Stepwise changes to a nanobody against the FAD-binding domain of dual oxidase 1

The target is the FAD-binding FR-type domain of Caenorhabditis elegans dual oxidase 1: QYYKKLEIVNAEILPSDIIYIEYRRPREFKYKSGQWVTVSSPSISCTFNESHAFSIASSPQDENMKLYIKAVGPWTWKLRSELIRSLNTGSPFPLIHMKGPYGDGNQE

The starting nanobody, numbered sequentially along its chain: QVQLQESGGGLVQPGGSLRLSCAASGDISSFVAMGWYRQSPGKQRELVATILKYGTAYHVYSVKGRFTISRENAKNAWYLQMNSLKPEDTGVYYCHARRANEPFSWGQGTQVTVSS

A model of the two together, with the target as the first chain:
């Protein structure tokens, strides 16, 4: 239900203030299309308990989780800045924590 | 491994301009970051500018407004336009690039000297 220290394996800075992150799905984590997760990061640690909800963009069968995150508030802007720093310098991406899955998923 | 080759360095007076080019031996559309570092005598290499896969550019404060990074995917190349050059910009300029989950590849460097 709560998964800590997940490693981002790919990130992209997309147009329109959208960021893309990709990380390995924990083996025990099962979800349905249409569900969401909450995400936090110790590297954005000014607010240790701050987390935000994002729809899961990957398929339940995919090896990796994929999220598209629009930068709209201080936390998402700081995440974007940290990802840019990692991309520019080659330093490791910030670790993330995930909680979920949430929602009813798509029916059927 | 992708090979990178810089060109465009040289000797220029203060206030002058140079355009550095980096040519890659392969397709650059998959690079997540590409850019320029420089090394002044007796100092460590420092980041100058980067451009990301979808066009987000970064310039270090000391060159912002004077240098502009750009790229041409069709030519497998990226560039550093250097205007209003100062003696403190003197150094060896290295281009660099990487794909996701890979270390940077580096060019061999091109000398830029700003002197009267």
């Amino acid at each position: 239900q709560y998964y800590k220290k997940l490693e981002i394996v790919n990130a992209e800075i997309l147009p329109s203030d959208i960021i893309y992150i990709e990380y390995r799905r924990p083996r025990e984590f099962k979800y349905k299309s249409g569900q969401w997760v909450t995400v936090s990061s110790p590297s954005i640690s000014c607010t240790f308990n701050e987390s935000h909800a994002f729809s899961i963009a990957s398929s339940p069968q995919d090896e990796n989780m994929k999220l598209y995150i629009k930068a709209v508030g201080p936390w998402t802007w700081k995440l974007r800045s940290e990802l840019i720093r990692s991309l520019n310098t080659g330093s490791p991406f910030p670790l993330i924590h995930m909680k979920g899955p949430y929602g009813d998923g798509n029916q059927e | 491994q992708v090979q990178l080759q810089e060109s465009g360095g040289g000797l220029v007076q203060p206030g002058g301009s140079l355009r550095l080019s980096c040519a890659a031996s392969g397709d650059i559309s998959s690079f997540v970051a590409m850019g320029w570092y420089r090394q002044s005598p007796g100092k460590q290499r420092e980041l100058v500018a980067t451009i990301l896969k979808y066009g987000t550019a970064y310039h270090v404060y000391s060159v912002k407004g004077r240098f502009t990074i750009s790229r041409e995917n069709a030519k497998n190349a990226w560039y550093l336009q250097m205007n209003s050059l100062k003696p403190e910009d003197t150094g060896v300029y290295y281009c660099h690039a990487r794909r996701a989950n890979e270390p940077f590849s580096w060019g061999q460097g091109t000398q830029v000297t700003v002197s009267s």

All structures and effects on binding described here are computed predictions, and none has been measured.

The first step, L52N/Y54A/N101D, is predicted to be very harmful. In the starting nanobody, L52 of CDR2 lies against target I13, I84 and L87, its neighbour Y54 covers target E12 and L14, and N101 of CDR3 hydrogen-bonds to the backbone of target V9. The variant cannot be placed reliably on the target. Loss of hydrophobic surface is a plausible cause, but the three changes cannot be separated. The starting design remains the template, the design on which the next change is made.

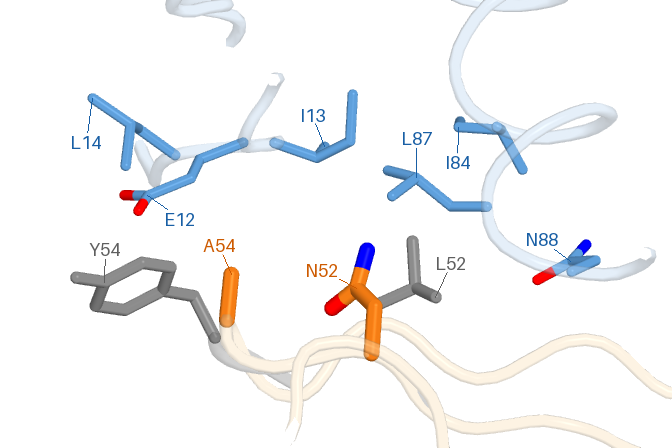
L52N and Y54A laid onto the earlier pose near target E12, I13, L14, I84 and L87, with old side chains in gray, new ones in orange and target residues in blue. In every panel, a dashed line is a polar contact in that particular model; the text counts only contacts that most of the models share.

With R98A in CDR3, computed binding goes down sharply. The arginine only grazes target S86, L87 and G90, yet the alanine variant has no dependable pose. Such light contacts do not explain so large a loss; perhaps a long or positively charged side chain here supports the shape of the loop.

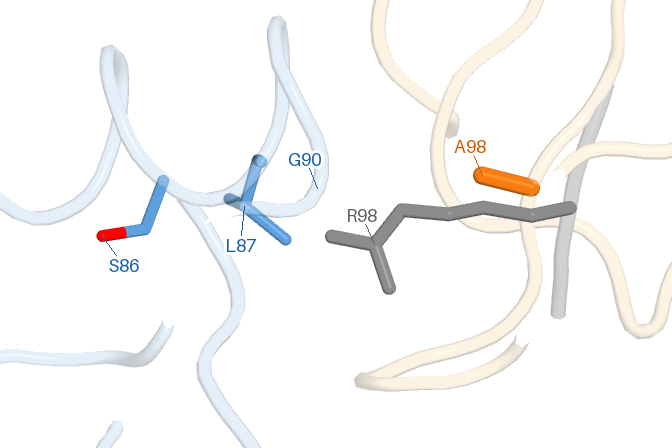
R98A laid onto the earlier pose, beside target S86, L87 and G90.

F104L, also in CDR3, is predicted to destabilize the complex severely. The binder's phenylalanine rests on target T89 and G90, and with leucine the binding mode becomes uncertain. Glycine leaves the backbone exposed, and a flat ring probably covers that surface better than a smaller, branched side chain.

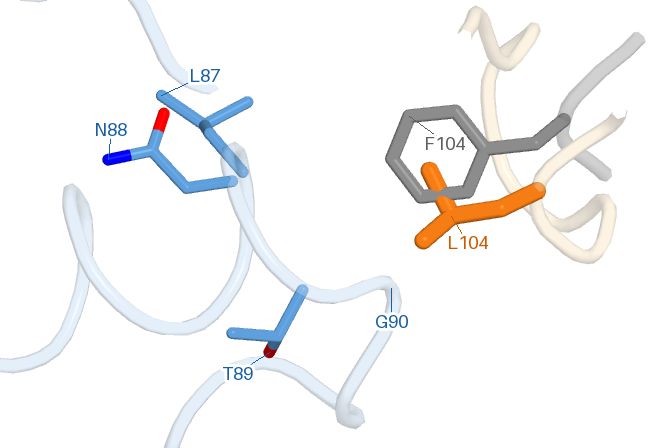
F104L with target L87, N88, T89 and G90.

Next comes L52G, and the modelled interface deteriorates badly. Glycine removes the side chain that reaches the hydrophobic patch of target I13, I84 and L87, and no convincing pose remains. The leucine looks like an anchor bridging a strand and a helix of the target, although glycine may also loosen CDR2.

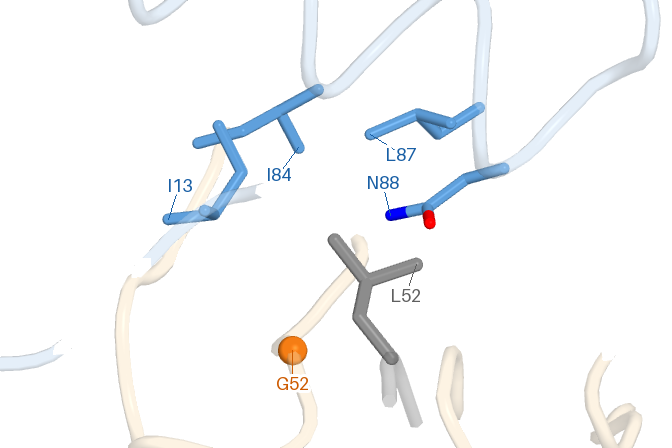
L52G with target I13, I84, L87 and N88.

The combination V32P/T56L/R98K is predicted to be helpful. Binder T56 only skims target I13, R80 and I84, whereas leucine settles against I84. In CDR1, proline trades the valine's packing on target L87 for light contact with N10, A11 and L87, and the lysine just reaches L87. Elsewhere, binder A33 now meets target L87, and binder N101 makes a main-chain to main-chain hydrogen bond with target V9. The hydrophobic pairing with I84 is an attractive explanation, but this step isolates none of the changes. All three enter the template.

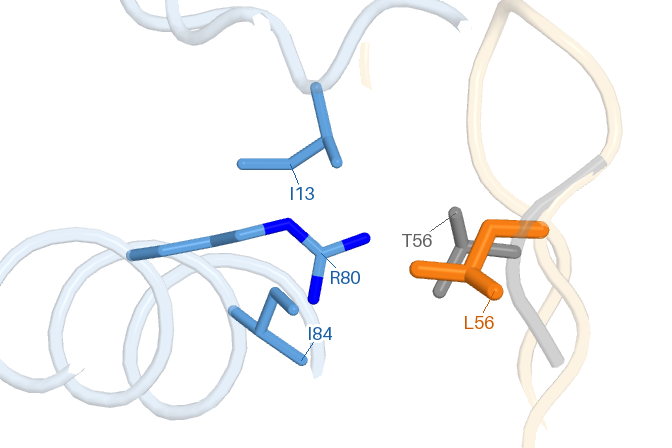
T56L with target I13, R80 and I84.

T50W in CDR2 sends computed binding far down. The threonine both hydrogen-bonds to target N88 and sits closely against it, while the tryptophan variant finds no reliable position. A bulky indole probably cannot reproduce the fit of a small hydroxyl-bearing side chain against this helix.

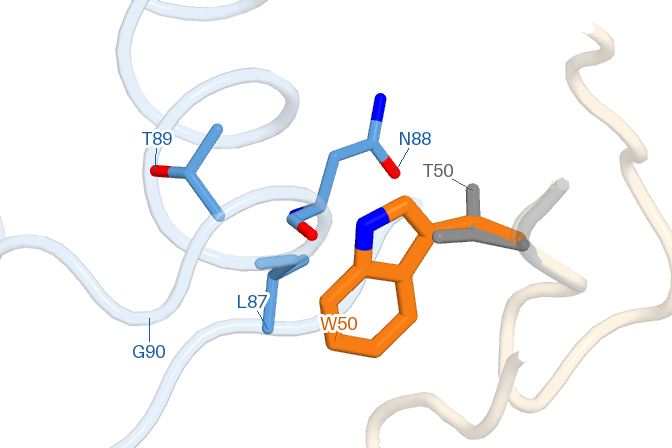
T50W laid onto the earlier pose, near target L87, N88, T89 and G90.

Restoring the arginine with K98R is predicted to be harmless, with no clear gain. Where the lysine merely brushes target L87, arginine hydrogen-bonds to the backbone of target S86 and S91 and lies against G90 and F93. The richer contacts do not translate into a better result, which also suggests that R98K was not the source of the earlier improvement. The template keeps lysine.

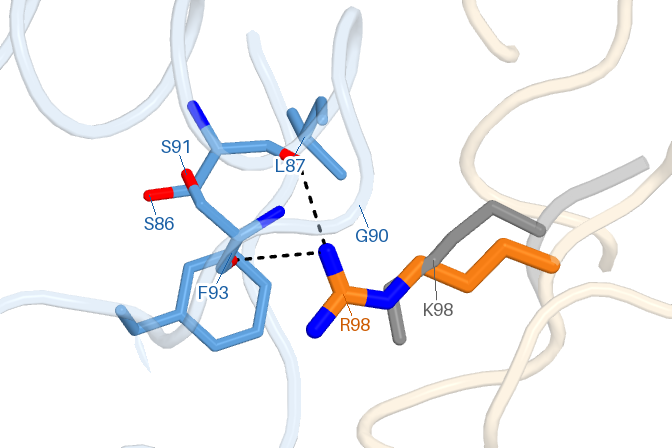
K98R with target S86, L87, G90, S91 and F93.

K53D in CDR2 is predicted to destabilize the complex strongly. The binder's lysine lies along target E12 and forms a salt bridge with it. Aspartate would put a negative charge by that glutamate, and the variant has no trustworthy pose. The likely reason is that attraction has been exchanged for repulsion.

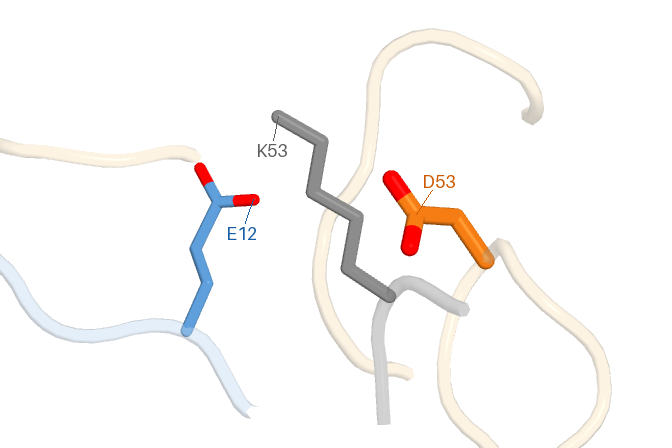
K53D with target E12.

After A33M in CDR1, the modelled interface deteriorates markedly. Alanine fits against target L87, but the longer methionine hardly makes contact with it, and the main-chain hydrogen bond between binder N101 and target V9 disappears. A larger side chain making less contact suggests that there is little room here and that the nanobody shifts to accommodate it.

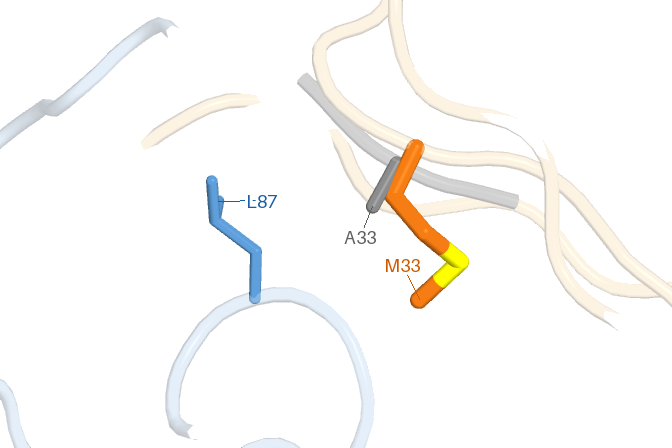
A33M with target L87.

T50V is predicted to be very harmful. Valine has nearly the shape of threonine, with a methyl in place of the hydroxyl, so its side chain cannot hydrogen-bond to target N88. The complex is no longer modelled with confidence. Bulk alone therefore seems not to account for the sensitivity of binder position 50, and the hydroxyl itself probably matters.

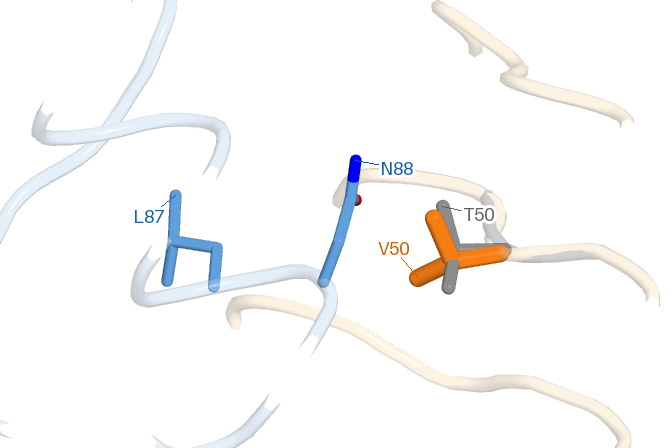
T50V laid onto the earlier pose, beside target L87 and N88.

Computed binding drops steeply with F104N. The ring's contact with target T89 and G90 is gone, and asparagine finds no lasting partner. Binder K98 now leans on target L87, but the hydrogen bonds from binder T50 to target N88 and from binder N101 to the main chain of target V9 are lost. The phenylalanine thus appears to help seat the nanobody well beyond its own patch.

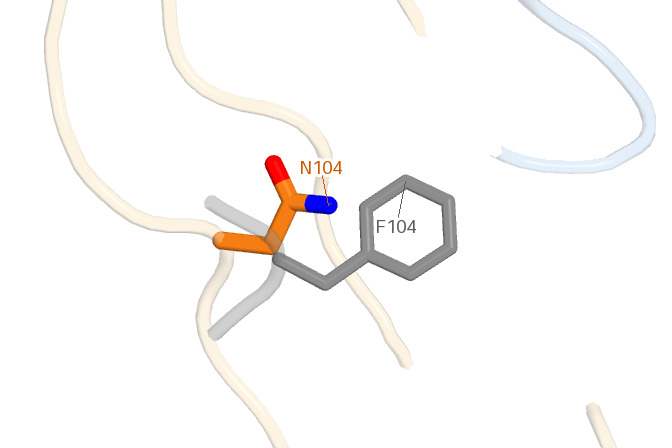
F104N, with the old binder laid onto the new pose and no target residue close enough to be drawn.

L56W is predicted to be harmful. Leucine packs against target I84, whereas tryptophan gives that up and only grazes target I13. New hydrogen bonds appear, from binder Y37 to the backbone of target N88 and from binder N101 to the backbone of target I8 and F93, but they do not compensate. Fit against I84 seems to count for more than sheer hydrophobic size, and leucine stays.

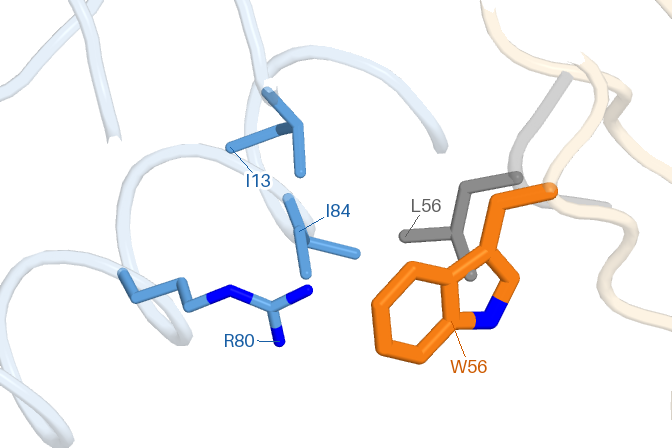
L56W with target I13, R80 and I84.

With A100G in CDR3, the modelled interface improves. The residue itself does little directly: alanine brushes target V9 and N10, and glycine brushes those and F93. The gains lie elsewhere, as binder N101 comes to rest on target F93 and binder P32 on target L87. Removing the methyl, or freeing the backbone, may let the loop settle more closely. Glycine is carried forward in the template.

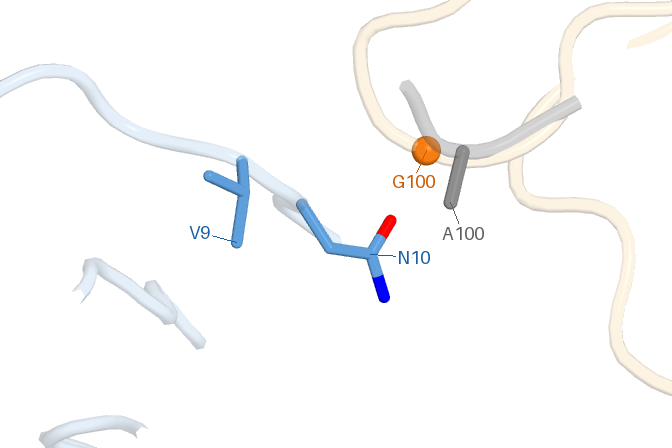
A100G with target V9 and N10.

T50F is predicted to destabilize the complex greatly. In this template the threonine sits against target N88, though without an evident hydrogen bond, and the phenylalanine variant cannot be placed with any certainty. Together with tryptophan and valine, this points to a site that prefers a side chain both small and polar.

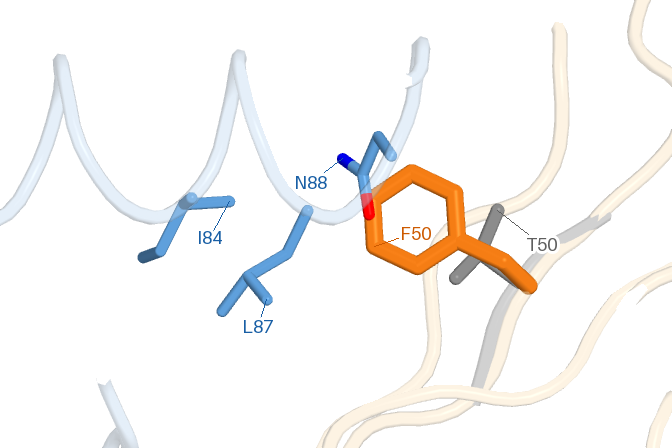
T50F laid onto the earlier pose, near target I84, L87 and N88.

P32V returns CDR1 to its original sequence, and computed binding goes up. Proline packs against target L87, while valine reaches both L87 and E12, and binder Y54 gains a hydrogen bond to target E12. Valine may fill the space between the target's strand and helix better. The proline may thus have been a passenger when it arrived, although the background has since changed. The template now carries valine.

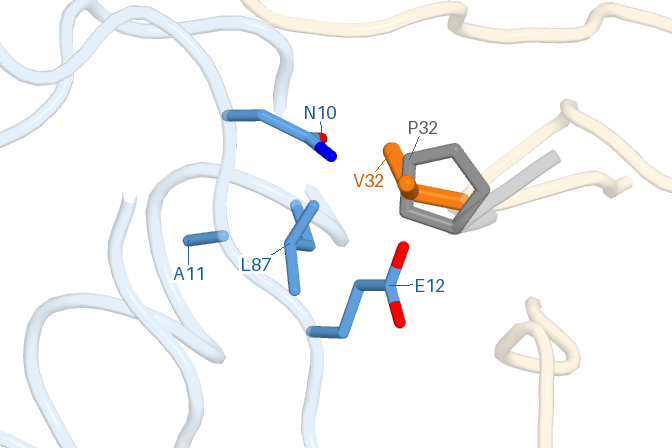
P32V with target N10, A11, E12 and L87.

Under Y54V/Y58W/F104Y the modelled interface deteriorates severely. In the template, Y54 hydrogen-bonds to target E12 and spreads over E12, L14 and P15; binder Y58 lies on target N88, and binder F104 on target T89 and G90. The variant has no reliable pose. Valine lacks both the reach and the hydroxyl of tyrosine, and the two enlarged aromatics might crowd their sites, but the loss cannot be assigned to any one change.

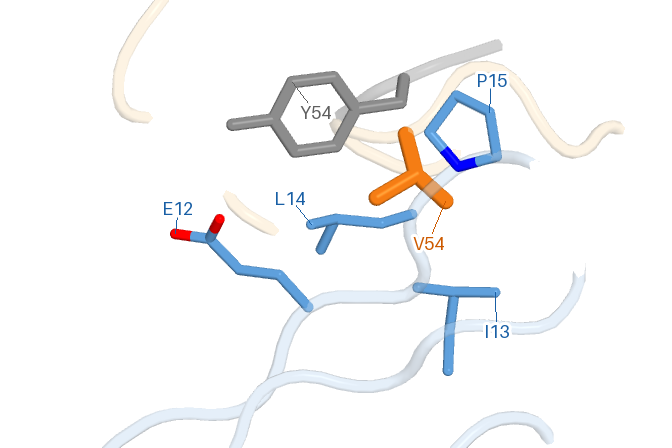
Y54V laid onto the earlier pose, beside target E12, I13, L14 and P15.

T50I/L56T/F104Q is predicted to be highly harmful. It removes the binder's hydroxyl next to target N88, shortens the side chain on target I84 and replaces the ring over target T89 and G90 with an amide. No convincing complex results. This agrees with the single changes at binder positions 50 and 104, though the share of each change is unknown.

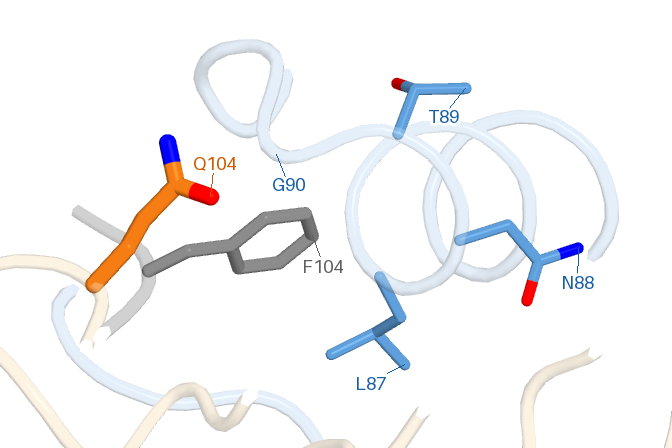
F104Q laid onto the earlier pose, near target L87, N88, T89 and G90.

When F104L is made on the current template, computed binding goes down. Leucine keeps the contact with target G90 but loses that with T89, consistent with its covering less of the surface than the ring does. The penalty is milder than in the starting design, perhaps because the rest of the interface now holds the pose better. Phenylalanine stays.

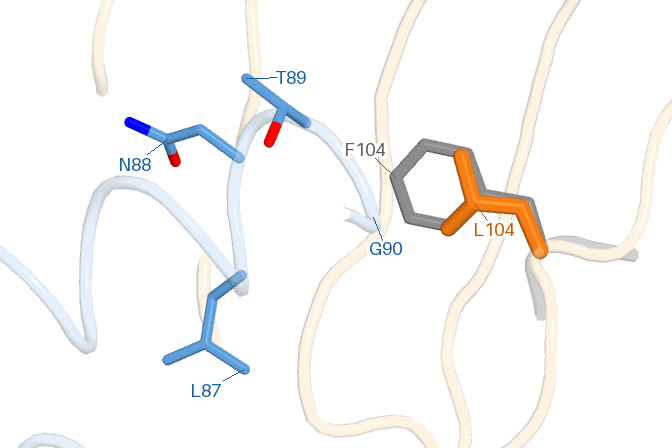
F104L with target L87, N88, T89 and G90.

The best design overall differs from the start by T56L/R98K/A100G. Its interface is modelled with confidence, and its predicted binding is far better than that of the starting nanobody.

Its sequence is: QVQLQESGGGLVQPGGSLRLSCAASGDISSFVAMGWYRQSPGKQRELVATILKYGLAYHVYSVKGRFTISRENAKNAWYLQMNSLKPEDTGVYYCHAKRGNEPFSWGQGTQVTVSS

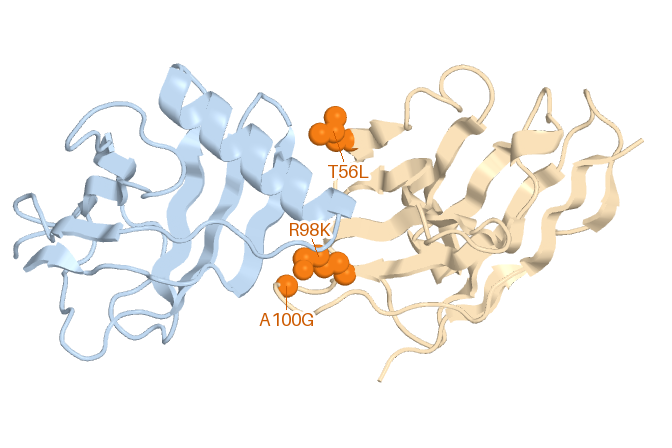
The whole final complex, with the target in pale blue, the binder in pale orange and the side chains that differ from the start as orange spheres.

The predictions favor a binder that spans the target's strand from V9 to P15 and its helix around I84 to T89, with CDR2 carrying much of the interface. They favor leucine at binder position 52, on target I13 and L87, and probably a medium-sized aliphatic residue at 56, on target I84, although T56L was never tested alone. Target N88 is best met by the small, hydrogen-bonding T50 of the binder, flanked by its L47 and Y58. Target E12 calls for a positive partner at binder position 53, and it also accepts a hydrogen bond from binder Y54, which was only ever changed in combination.

In CDR1, the predictions favor valine at 32 and a small residue at 33, both against target L87. In CDR3 they favor a long basic side chain at 98, either lysine or arginine, glycine at 100 beside the main-chain bond from N101 to target V9, and phenylalanine at 104 over target T89 and G90. The changes to avoid in the binder, on these predictions, are bulky or nonpolar residues at 50, added bulk at 33 or 56, a negative charge at 53, cutting back the side chain at 52 or 98, and giving up the ring at 104.